Q: The target is a DUF2442 domain-containing protein, or possibly one domain of it: MRKILSCEFNMDTACVELRLDDGTLLSIDCTAVENEVANSMYQRSELDWLIYNDPLAYAELVLNGEPQKYLKEVTNYKHLNN

The starting binder is an antibody Fv: VH: QVQLVQSGAEVKKPGASVKVSCKASGYTDNFYYINWVRQAPGQGLEWMGEIKIIFSIAYYDEKFQGRVTMTRDTSISTAYMELSRLRSDDTAVYYCARYDPSPWLKNLYWGQGTTVTVSS VL: DIQMTQSPSFLSASVGDRVTITCRASQSIGLLLAWYQQKPEKAPKRLIYKASTLQSGVPSRFSGSGSGTEFTLTISSLQPEDFATYYCQQLESSPLTFGQGTKLEIK

Predicted starting complex, target first:
């Protein structure tokens, strides 16, 4: 799997921008991801918190993970029912 | 610390539009959300929509979609809600409410409300 | 849309009483519920978020409980300043609907 060499949030474009070890440049459209995976203010806030504080974790989640599942788990409403 | 100051009361005729402003004072960045909530006389609270300020992305309750527009001007830290084709049942107090990003949305601030009266 | 139904719509009580207000969601919202207090001609004030987490600065006589579809707000010993209208709001999915409100009046 290609390694991420750099990963930064670009506030002007609303994108997380990546440089990979094979020279590939990727741009994750944060608004498009949010519209696809987030269903609530809590989930949008959690996603924005990641983007602002840890864009690498955001990129790994979006590219390699399950962002909808993550958002449900970290808002934790089902797990907190006990 | 963060204070939200809304524009003054408005009296409108049916068919007109109204644009309510919500100015954030104090030190702020653009990484926050404004929700708009209204309350007709003697009635409960009604969520209208929200705008993410940094990207100017708005989400509306579908019953207002087509009549409501939420915008902002980051140079003066101000959000706007415009409601068009006003009807008498749009008479209400309109509140803005600010959330800052956090896992549980624990920071919440309210404007003082703006009374909009629609009468013929 | 998720509908929120509060009961009772109106409640008359005395200072010192224990009061319980119930909110029911039309589908599960987990713990994504907030409780608000509103006095006449004032903006709402959030008392509780995440169903049971007390907002900073809110007196400990207020408490919230419940999950899924059934939630309660309890005031353990009413004070004169507690006479107000109370709303629940779900934050699971847009539109972020409120309950119809419960008006709490002095007996």
């Amino acid at each position: 799997m290609r390694k991420i060499l750099s990963c930064e949030f670009n506030m002007d474009t609303a994108c997380v921008e990546l440089r990979l070890d094979d020279g590939t440049l990727l741009s994750i459209d944060c608004t498009a991801v949010e519209n696809e995976v987030a269903n609530s203010m809590y989930q949008r806030s959690e996603l924005d918190w990641l983007i602002y504080n840890d864009p690498l974790a955001y990129a790994e989640l979006v590219l390699n993970g399950e962002p909808q599942k993550y958002l449900k788990e970290v808002t934790n409403y089902k797990h907190l029912n006990n | 610390q963060v204070q939200l100051v809304q524009s003054g009361a408005e009296v409108k005729k049916p068919g007109a539009s109204v644009k309510v402003s919500c100015k954030a004072s104090g030190y702020t960045d653009n990484f926050y959300y404004i929700n708009w909530v209204r309350q007709a006389p003697g009635q409960g609270l009604e969520w209208m929509g929200e705008i993410k300020i940094i990207f100017s992305i708005a989400y509306y309750d579908e019953k207002f979609q087509g009549r409501v527009t939420m915008t902002r001007d980051t140079s003066i830290s101000t959000a706007y809600m415009e409601l068009s084709r006003l009807r008498s049942d749009d008479t209400a107090v309109y509140y803005c409410a600010r959330y800052d990003p956090s896992p549980w949305l624990k920071n919440l601030y309210w404007g003082q409300g703006t009374t909009v009266t629609v009468s013929s | 849309d998720i509908q929120m139904t509060q009961s009772p719509s109106f409640l008359s009580a005395s200072v010192g009483d224990r009061v319980t207000i119930t909110c029911r969601a039309s589908q599960s919202i987990g713990l994504l519920l907030a409780w608000y207090q509103q006095k006449p001609e004032k903006a709402p004030k959030r008392l509780i978020y995440k169903a049971s987490t007390l907002q900073s600065g809110v007196p400990s006589r207020f408490s919230g409980s419940g999950s899924g579809t059934e939630f309660t707000l309890t005031i353990s010993s009413l004070q004169p300043e507690d006479f107000a209208t109370y709303y629940c709001q779900q934050l699971e999915s847009s539109p972020l609907t409120f309950g119809q409100g419960t008006k709490l009046e002095i007996k």

How does it sit on the target?

A: Every pose and binding outcome here comes from structure prediction, and none is measured. Binder residues carry HC or LC for the heavy or light chain, and all others belong to the target. Numbering is sequential along each chain and follows no antibody scheme.

HC Leu105 and Tyr99, with LC Leu32, Leu91 and Leu96, gather around the target's helical Met41 and Tyr42. HC Tyr33 hydrogen-bonds to target Asp48, while HC Glu50 and Lys52 form salt bridges. HC Ile54 and Phe55 cover a nonpolar patch of target Phe9, Met11 and Ala14. This design is the first incumbent, the running best on which each variant is built and against which it is judged.

Q: What does LC S93H do?

A: Predicted binding is about the same, so the incumbent stays. This CDR-L3 serine only grazes target Asn39 and Ser40, and histidine just brushes Asn39, suggesting that neither side chain contributes much.

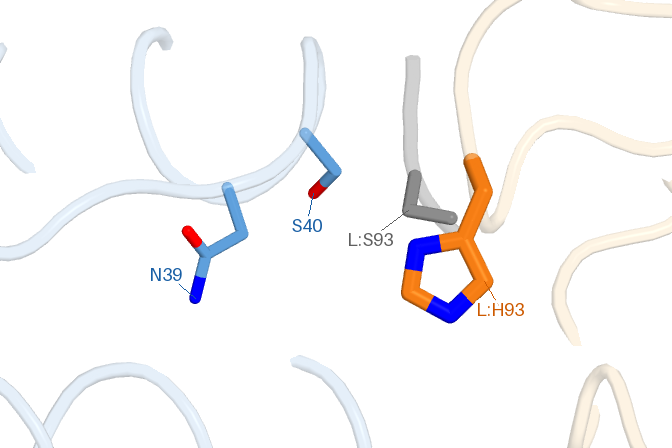
LC S93H is shown near target Asn39 and Ser40, with the old side chain gray, the new one orange and target residues blue. Here and below, any dashes link polar atoms that lie close in one sampled model; the discussion ignores those that don't recur across predictions.

Q: And HC Y59N + HC Y99A?

A: The pair is expected to make little difference and is not kept. In CDR-H2, HC Tyr59 hydrogen-bonds to target Glu34 and Asn35 and rests on Arg44; in CDR-H3, HC Tyr99 touches Met41. Neither smaller replacement holds a steady contact. New packing against target Asp48 and Trp49 elsewhere may compensate.

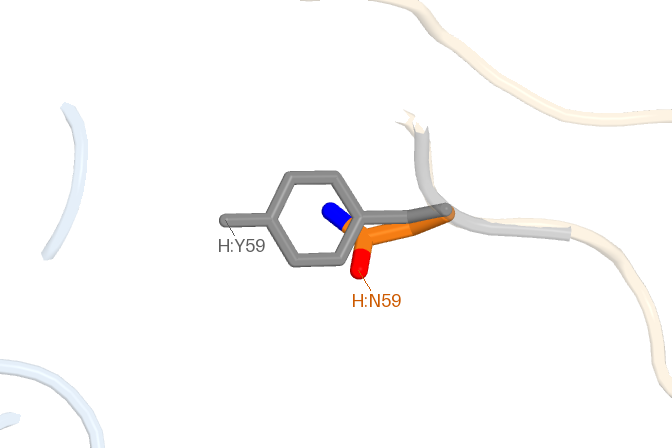
HC Y59N is shown with the old binder laid onto the new pose and no target residue close enough to draw.

Q: What about HC D100L + HC S102L, in CDR-H3?

A: No real change in binding is predicted, and the incumbent stands. HC Leu100 loses the aspartate's faint touch on target Ser45. HC Leu102 trades a backbone hydrogen bond to Ser45 for packing against Tyr42, Ser45, Glu46 and Trp49. However, the pose shifts and HC Leu105 leaves Met41 and Tyr42, so gains and losses may cancel.

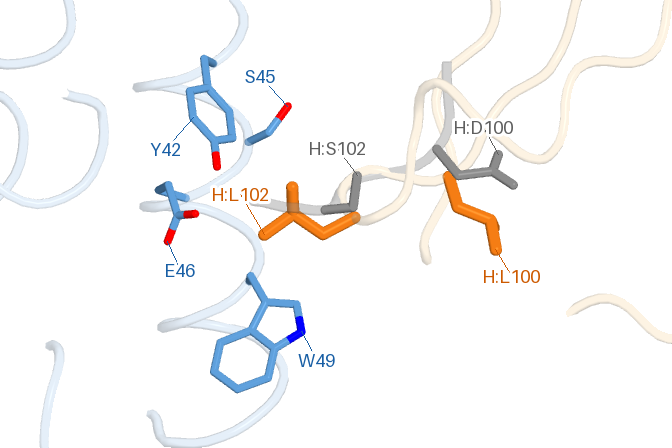
HC D100L + HC S102L is shown with target Tyr42, Ser45, Glu46 and Trp49.

Q: How does HC Y33F + LC L96R fare?

A: It is predicted to weaken binding and is dropped. The variant cannot be placed reliably, so only the old contacts offer clues. Phenylalanine lacks the hydroxyl that HC Tyr33, in CDR-H1, offers target Asp48, and arginine puts a charge where LC Leu96, in CDR-L3, meets nonpolar Met41. Either could be responsible.

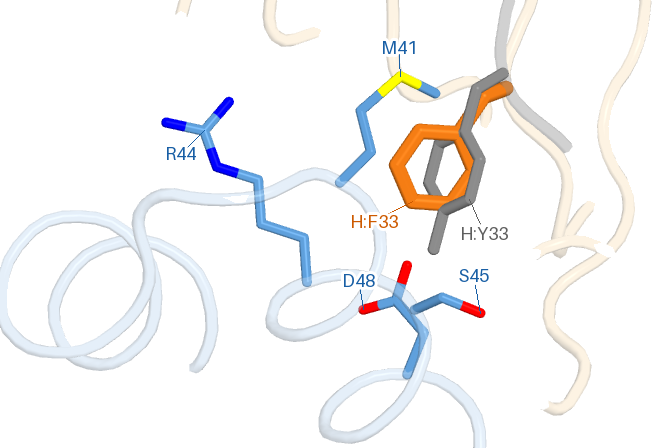
HC Y33F is shown with target Met41, Arg44, Ser45 and Asp48.

Q: What comes of LC E92I + LC S93L?

A: Binding is expected to stay roughly level, so neither is carried forward. Both original CDR-L3 residues skim target Asn39 and Ser40. LC Ile92 hydrogen-bonds to Ser40 through its backbone, and LC Leu93 hardly reaches that residue. This polar edge seems to offer little to larger hydrophobic side chains.

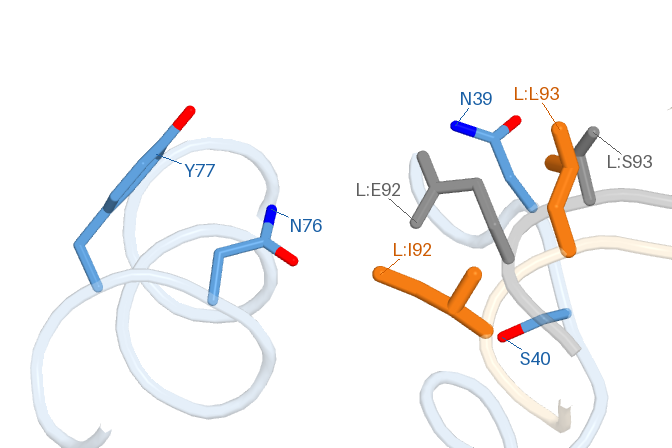
LC E92I + LC S93L is shown with target Asn39, Ser40, Asn76 and Tyr77.

Q: And HC S102G + HC W104S?

A: This pair is predicted to strengthen binding and becomes the incumbent. HC Gly102 keeps the backbone hydrogen bond to target Ser45. HC Ser104 gives up the tryptophan's packing against Tyr42, Thr75 and Leu80, and makes a backbone hydrogen bond to Tyr42.

Elsewhere, HC Asp29 gains a hydrogen bond to target Tyr52, HC Tyr33 gains one to the Ser45 backbone, and LC Lys50 meets Tyr42. A less bulky, more flexible CDR-H3 may let neighbouring loops settle closer, though neither substitution can be credited alone.

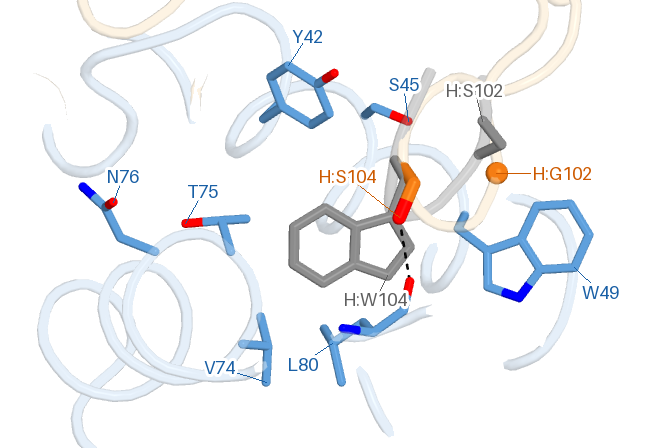
HC S102G + HC W104S is shown with target residues including Tyr42, Ser45, Thr75 and Leu80.

Q: What happens with HC F55L + HC Y99L?

A: The prediction is essentially a tie, which leaves the incumbent in place. In CDR-H2, HC Leu55 keeps the phenylalanine's contacts with target Phe9 and Ala14 but loses Cys30. HC Leu99 only grazes Met41, which the tyrosine lies against. Leucine may preserve enough nonpolar surface, helped by new contacts elsewhere with target Trp49 and Tyr52.

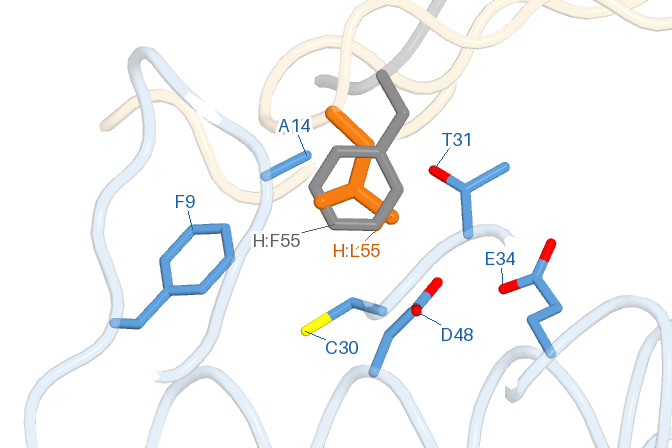
HC F55L is shown with target residues including Phe9, Ala14 and Cys30.

Q: How about HC Y33E + LC L31K?

A: That is expected to hurt and is set aside. HC Glu33 still touches target Met41 but loses the tyrosine's packing and hydrogen bonds at Ser45 and Asp48. It also brings a negative charge near Asp48, a plausible penalty. In CDR-L1, LC Lys31 exchanges a backbone hydrogen bond to target Asn76 for contact with Tyr77, which may also contribute.

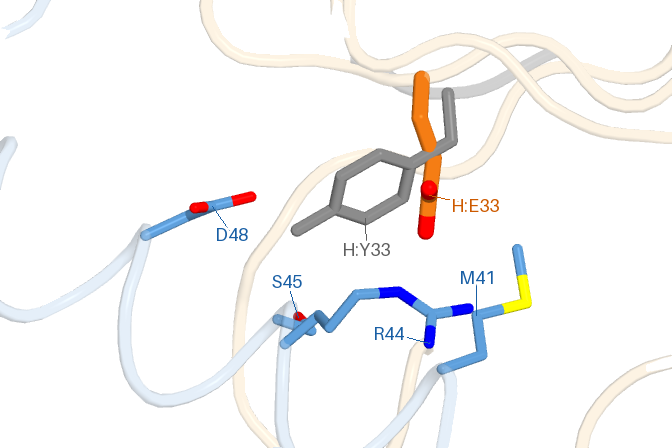
HC Y33E is shown with target Met41, Arg44, Ser45 and Asp48.

Q: What does LC L32F do by itself?

A: It is expected to help, and it joins the incumbent. Leucine at this CDR-L1 position reaches only target Tyr42, whereas phenylalanine spans Ser40, Tyr42 and Thr75. Some heavy-chain contacts rearrange too, but the predicted gain traces to this one substitution. The broad, flat ring probably fills the space beside Tyr42 better.

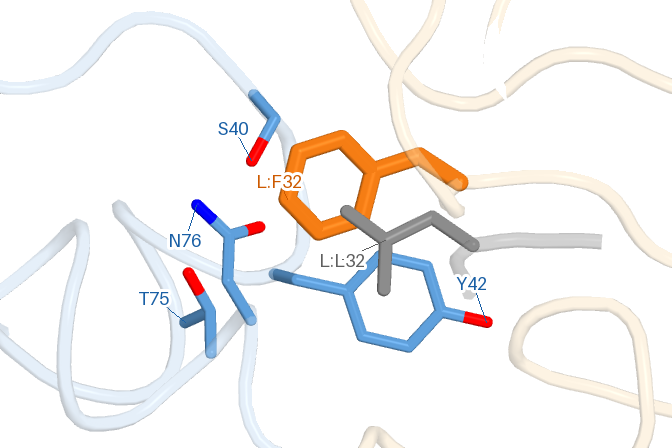
LC L32F is shown with target Ser40, Tyr42, Thr75 and Asn76.

Q: And HC Y59H + LC F32Q?

A: Weaker binding is predicted, so the incumbent holds. HC His59 loses the tyrosine's hydrogen bond to target Glu34 and finds no stable partner. LC Gln32 keeps Ser40 and Tyr42 but loses Thr75. A flexible polar side chain may replace the ring poorly, although the two effects are not separated.

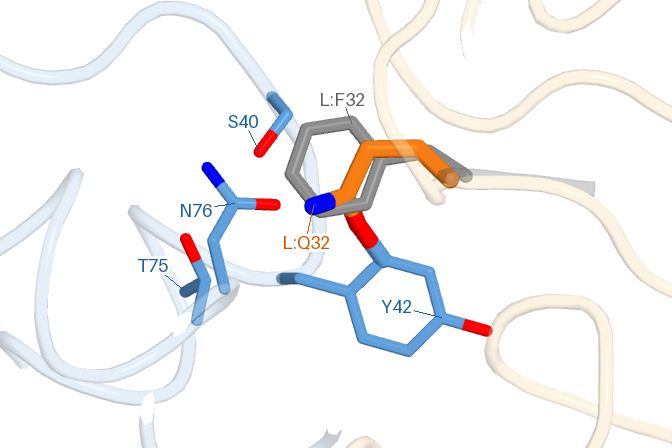
LC F32Q is shown with target Ser40, Tyr42, Thr75 and Asn76.

Q: What about HC F31L + LC F32H?

A: Together they are expected to hurt, and neither is kept. In CDR-H1, HC Leu31 retains target Asp48 and Tyr52 but no longer reaches Trp49. LC His32 stays against Tyr42 and hydrogen-bonds to the Thr75 backbone, yet gives up packing with Ser40 and Thr75. LC Lys50 also loses hydrogen bonds. The new polar bond apparently cannot repay these losses.

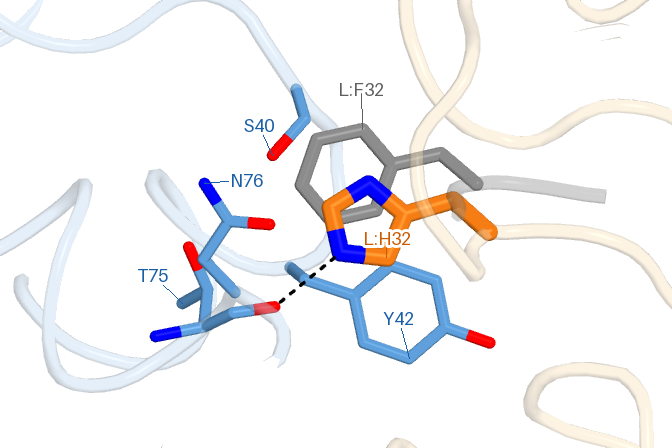
LC F32H is shown with target Ser40, Tyr42, Thr75 and Asn76.

Q: How does HC L105F + LC F32W compare?

A: It is predicted to weaken binding, leaving the incumbent unchanged. In CDR-H3, HC Phe105 touches target Met41, Tyr42 and Ser45, just as leucine does. LC Trp32 keeps only Tyr42 despite its size, and HC Tyr33 loses packing with Met41 and Asp48. Extra bulk at either position may crowd this part of the interface.

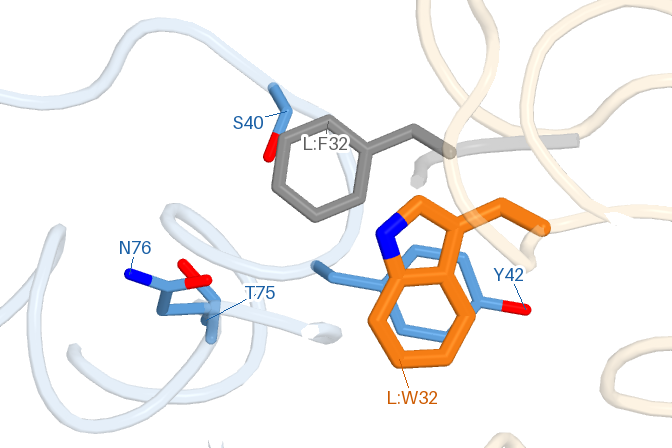
LC F32W is shown with target Ser40, Tyr42, Thr75 and Asn76.

Q: What is the outcome for HC Y33T + HC L105W?

A: This variant is expected to hurt badly and is discarded. No dependable pose emerges, so its contacts are unknown. Threonine is probably too short to reproduce the reach of HC Tyr33 across target Met41, Ser45 and Asp48, and tryptophan may not fit where HC Leu105 nestles against Met41, Tyr42 and Ser45.

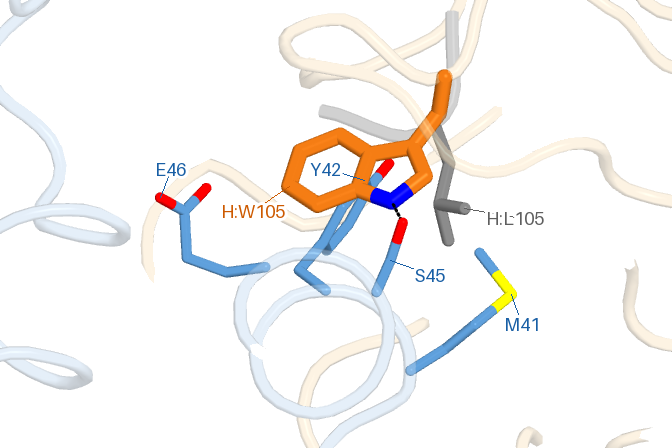
HC L105W is shown with target Met41, Tyr42, Ser45 and Glu46.

Q: And HC I54L + HC F55Y, in CDR-H2?

A: Stronger binding is predicted, making this the incumbent. HC Leu54 keeps the isoleucine's contact with target Tyr52 and swaps Met11 for Phe9. HC Tyr55 stays on Phe9, trading packing against Asp48 and Ile51 for contact with Ala14 and a hydrogen bond to Asp48. Tyrosine plausibly suits a nonpolar patch bordered by an acid, but the result belongs to the pair.

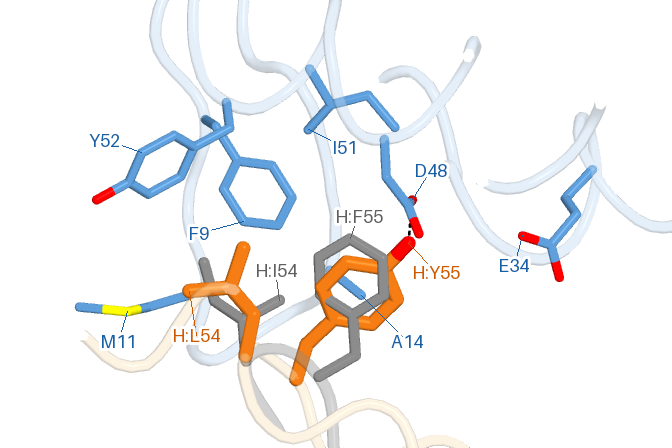
HC I54L + HC F55Y is shown with target residues including Phe9, Met11, Ala14, Asp48 and Tyr52.

Q: What does HC Y99P do?

A: It is predicted to weaken binding sharply and is rejected. Proline touches target Met41 as tyrosine does, so that contact does not explain the drop. Since alanine and leucine are tolerated here in paired variants, a likelier cause is proline's constrained backbone distorting the base of CDR-H3. Consistent with a wider disturbance, HC Tyr33 loses Met41, and LC Phe32 loses Ser40 and Thr75.

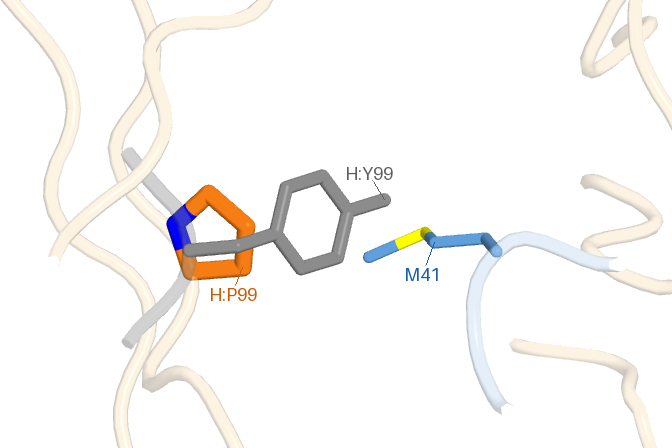
HC Y99P is shown with target Met41.

Q: Which design is best overall?

A: The incumbent carrying HC I54L + HC F55Y + HC S102G + HC W104S + LC L32F is predicted to bind far better than the start, with a confidently modelled interface. Its sequence is: VH: QVQLVQSGAEVKKPGASVKVSCKASGYTDNFYYINWVRQAPGQGLEWMGEIKILYSIAYYDEKFQGRVTMTRDTSISTAYMELSRLRSDDTAVYYCARYDPGPSLKNLYWGQGTTVTVSS VL: DIQMTQSPSFLSASVGDRVTITCRASQSIGLFLAWYQQKPEKAPKRLIYKASTLQSGVPSRFSGSGSGTEFTLTISSLQPEDFATYYCQQLESSPLTFGQGTKLEIK

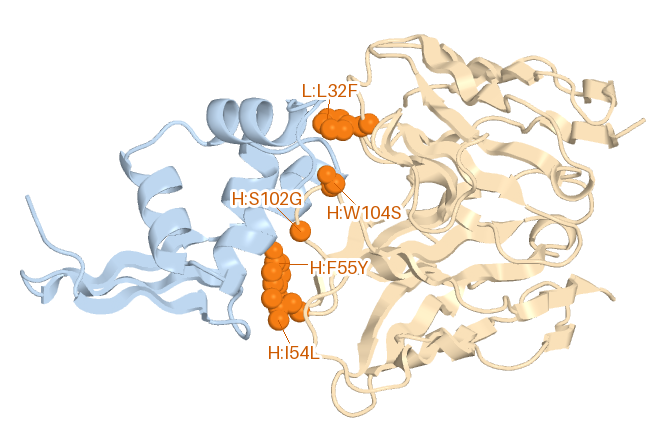
The whole final complex is shown with the target pale blue, the binder pale orange and side chains that differ from the start as orange spheres.

Q: What does this target want from a binder?

A: The predictions favor closely fitted nonpolar side chains around target Met41 and Tyr42: leucines at HC 105, LC 91 and LC 96, and phenylalanine at LC 32, the only gain isolated to one substitution. Nearby, they favor the small pair HC Gly102 and Ser104.

Around target Asp48, the favored design offers hydrogen bonds from HC Tyr33 and Tyr55 and a salt bridge from HC Lys52, which also pairs with Glu34. HC Glu50 pairs with target Arg44, HC Phe31 covers Trp49 and Tyr52, and HC Leu54 and Tyr55 cover Phe9.

The predictions argue against proline at HC 99. Less directly, because the evidence comes from paired substitutions, they discourage replacing HC Tyr33, enlarging HC Leu105, putting a charge at LC 96, or making LC 32 polar or larger than phenylalanine. Added hydrophobic bulk at LC 92 and 93 brings no expected benefit.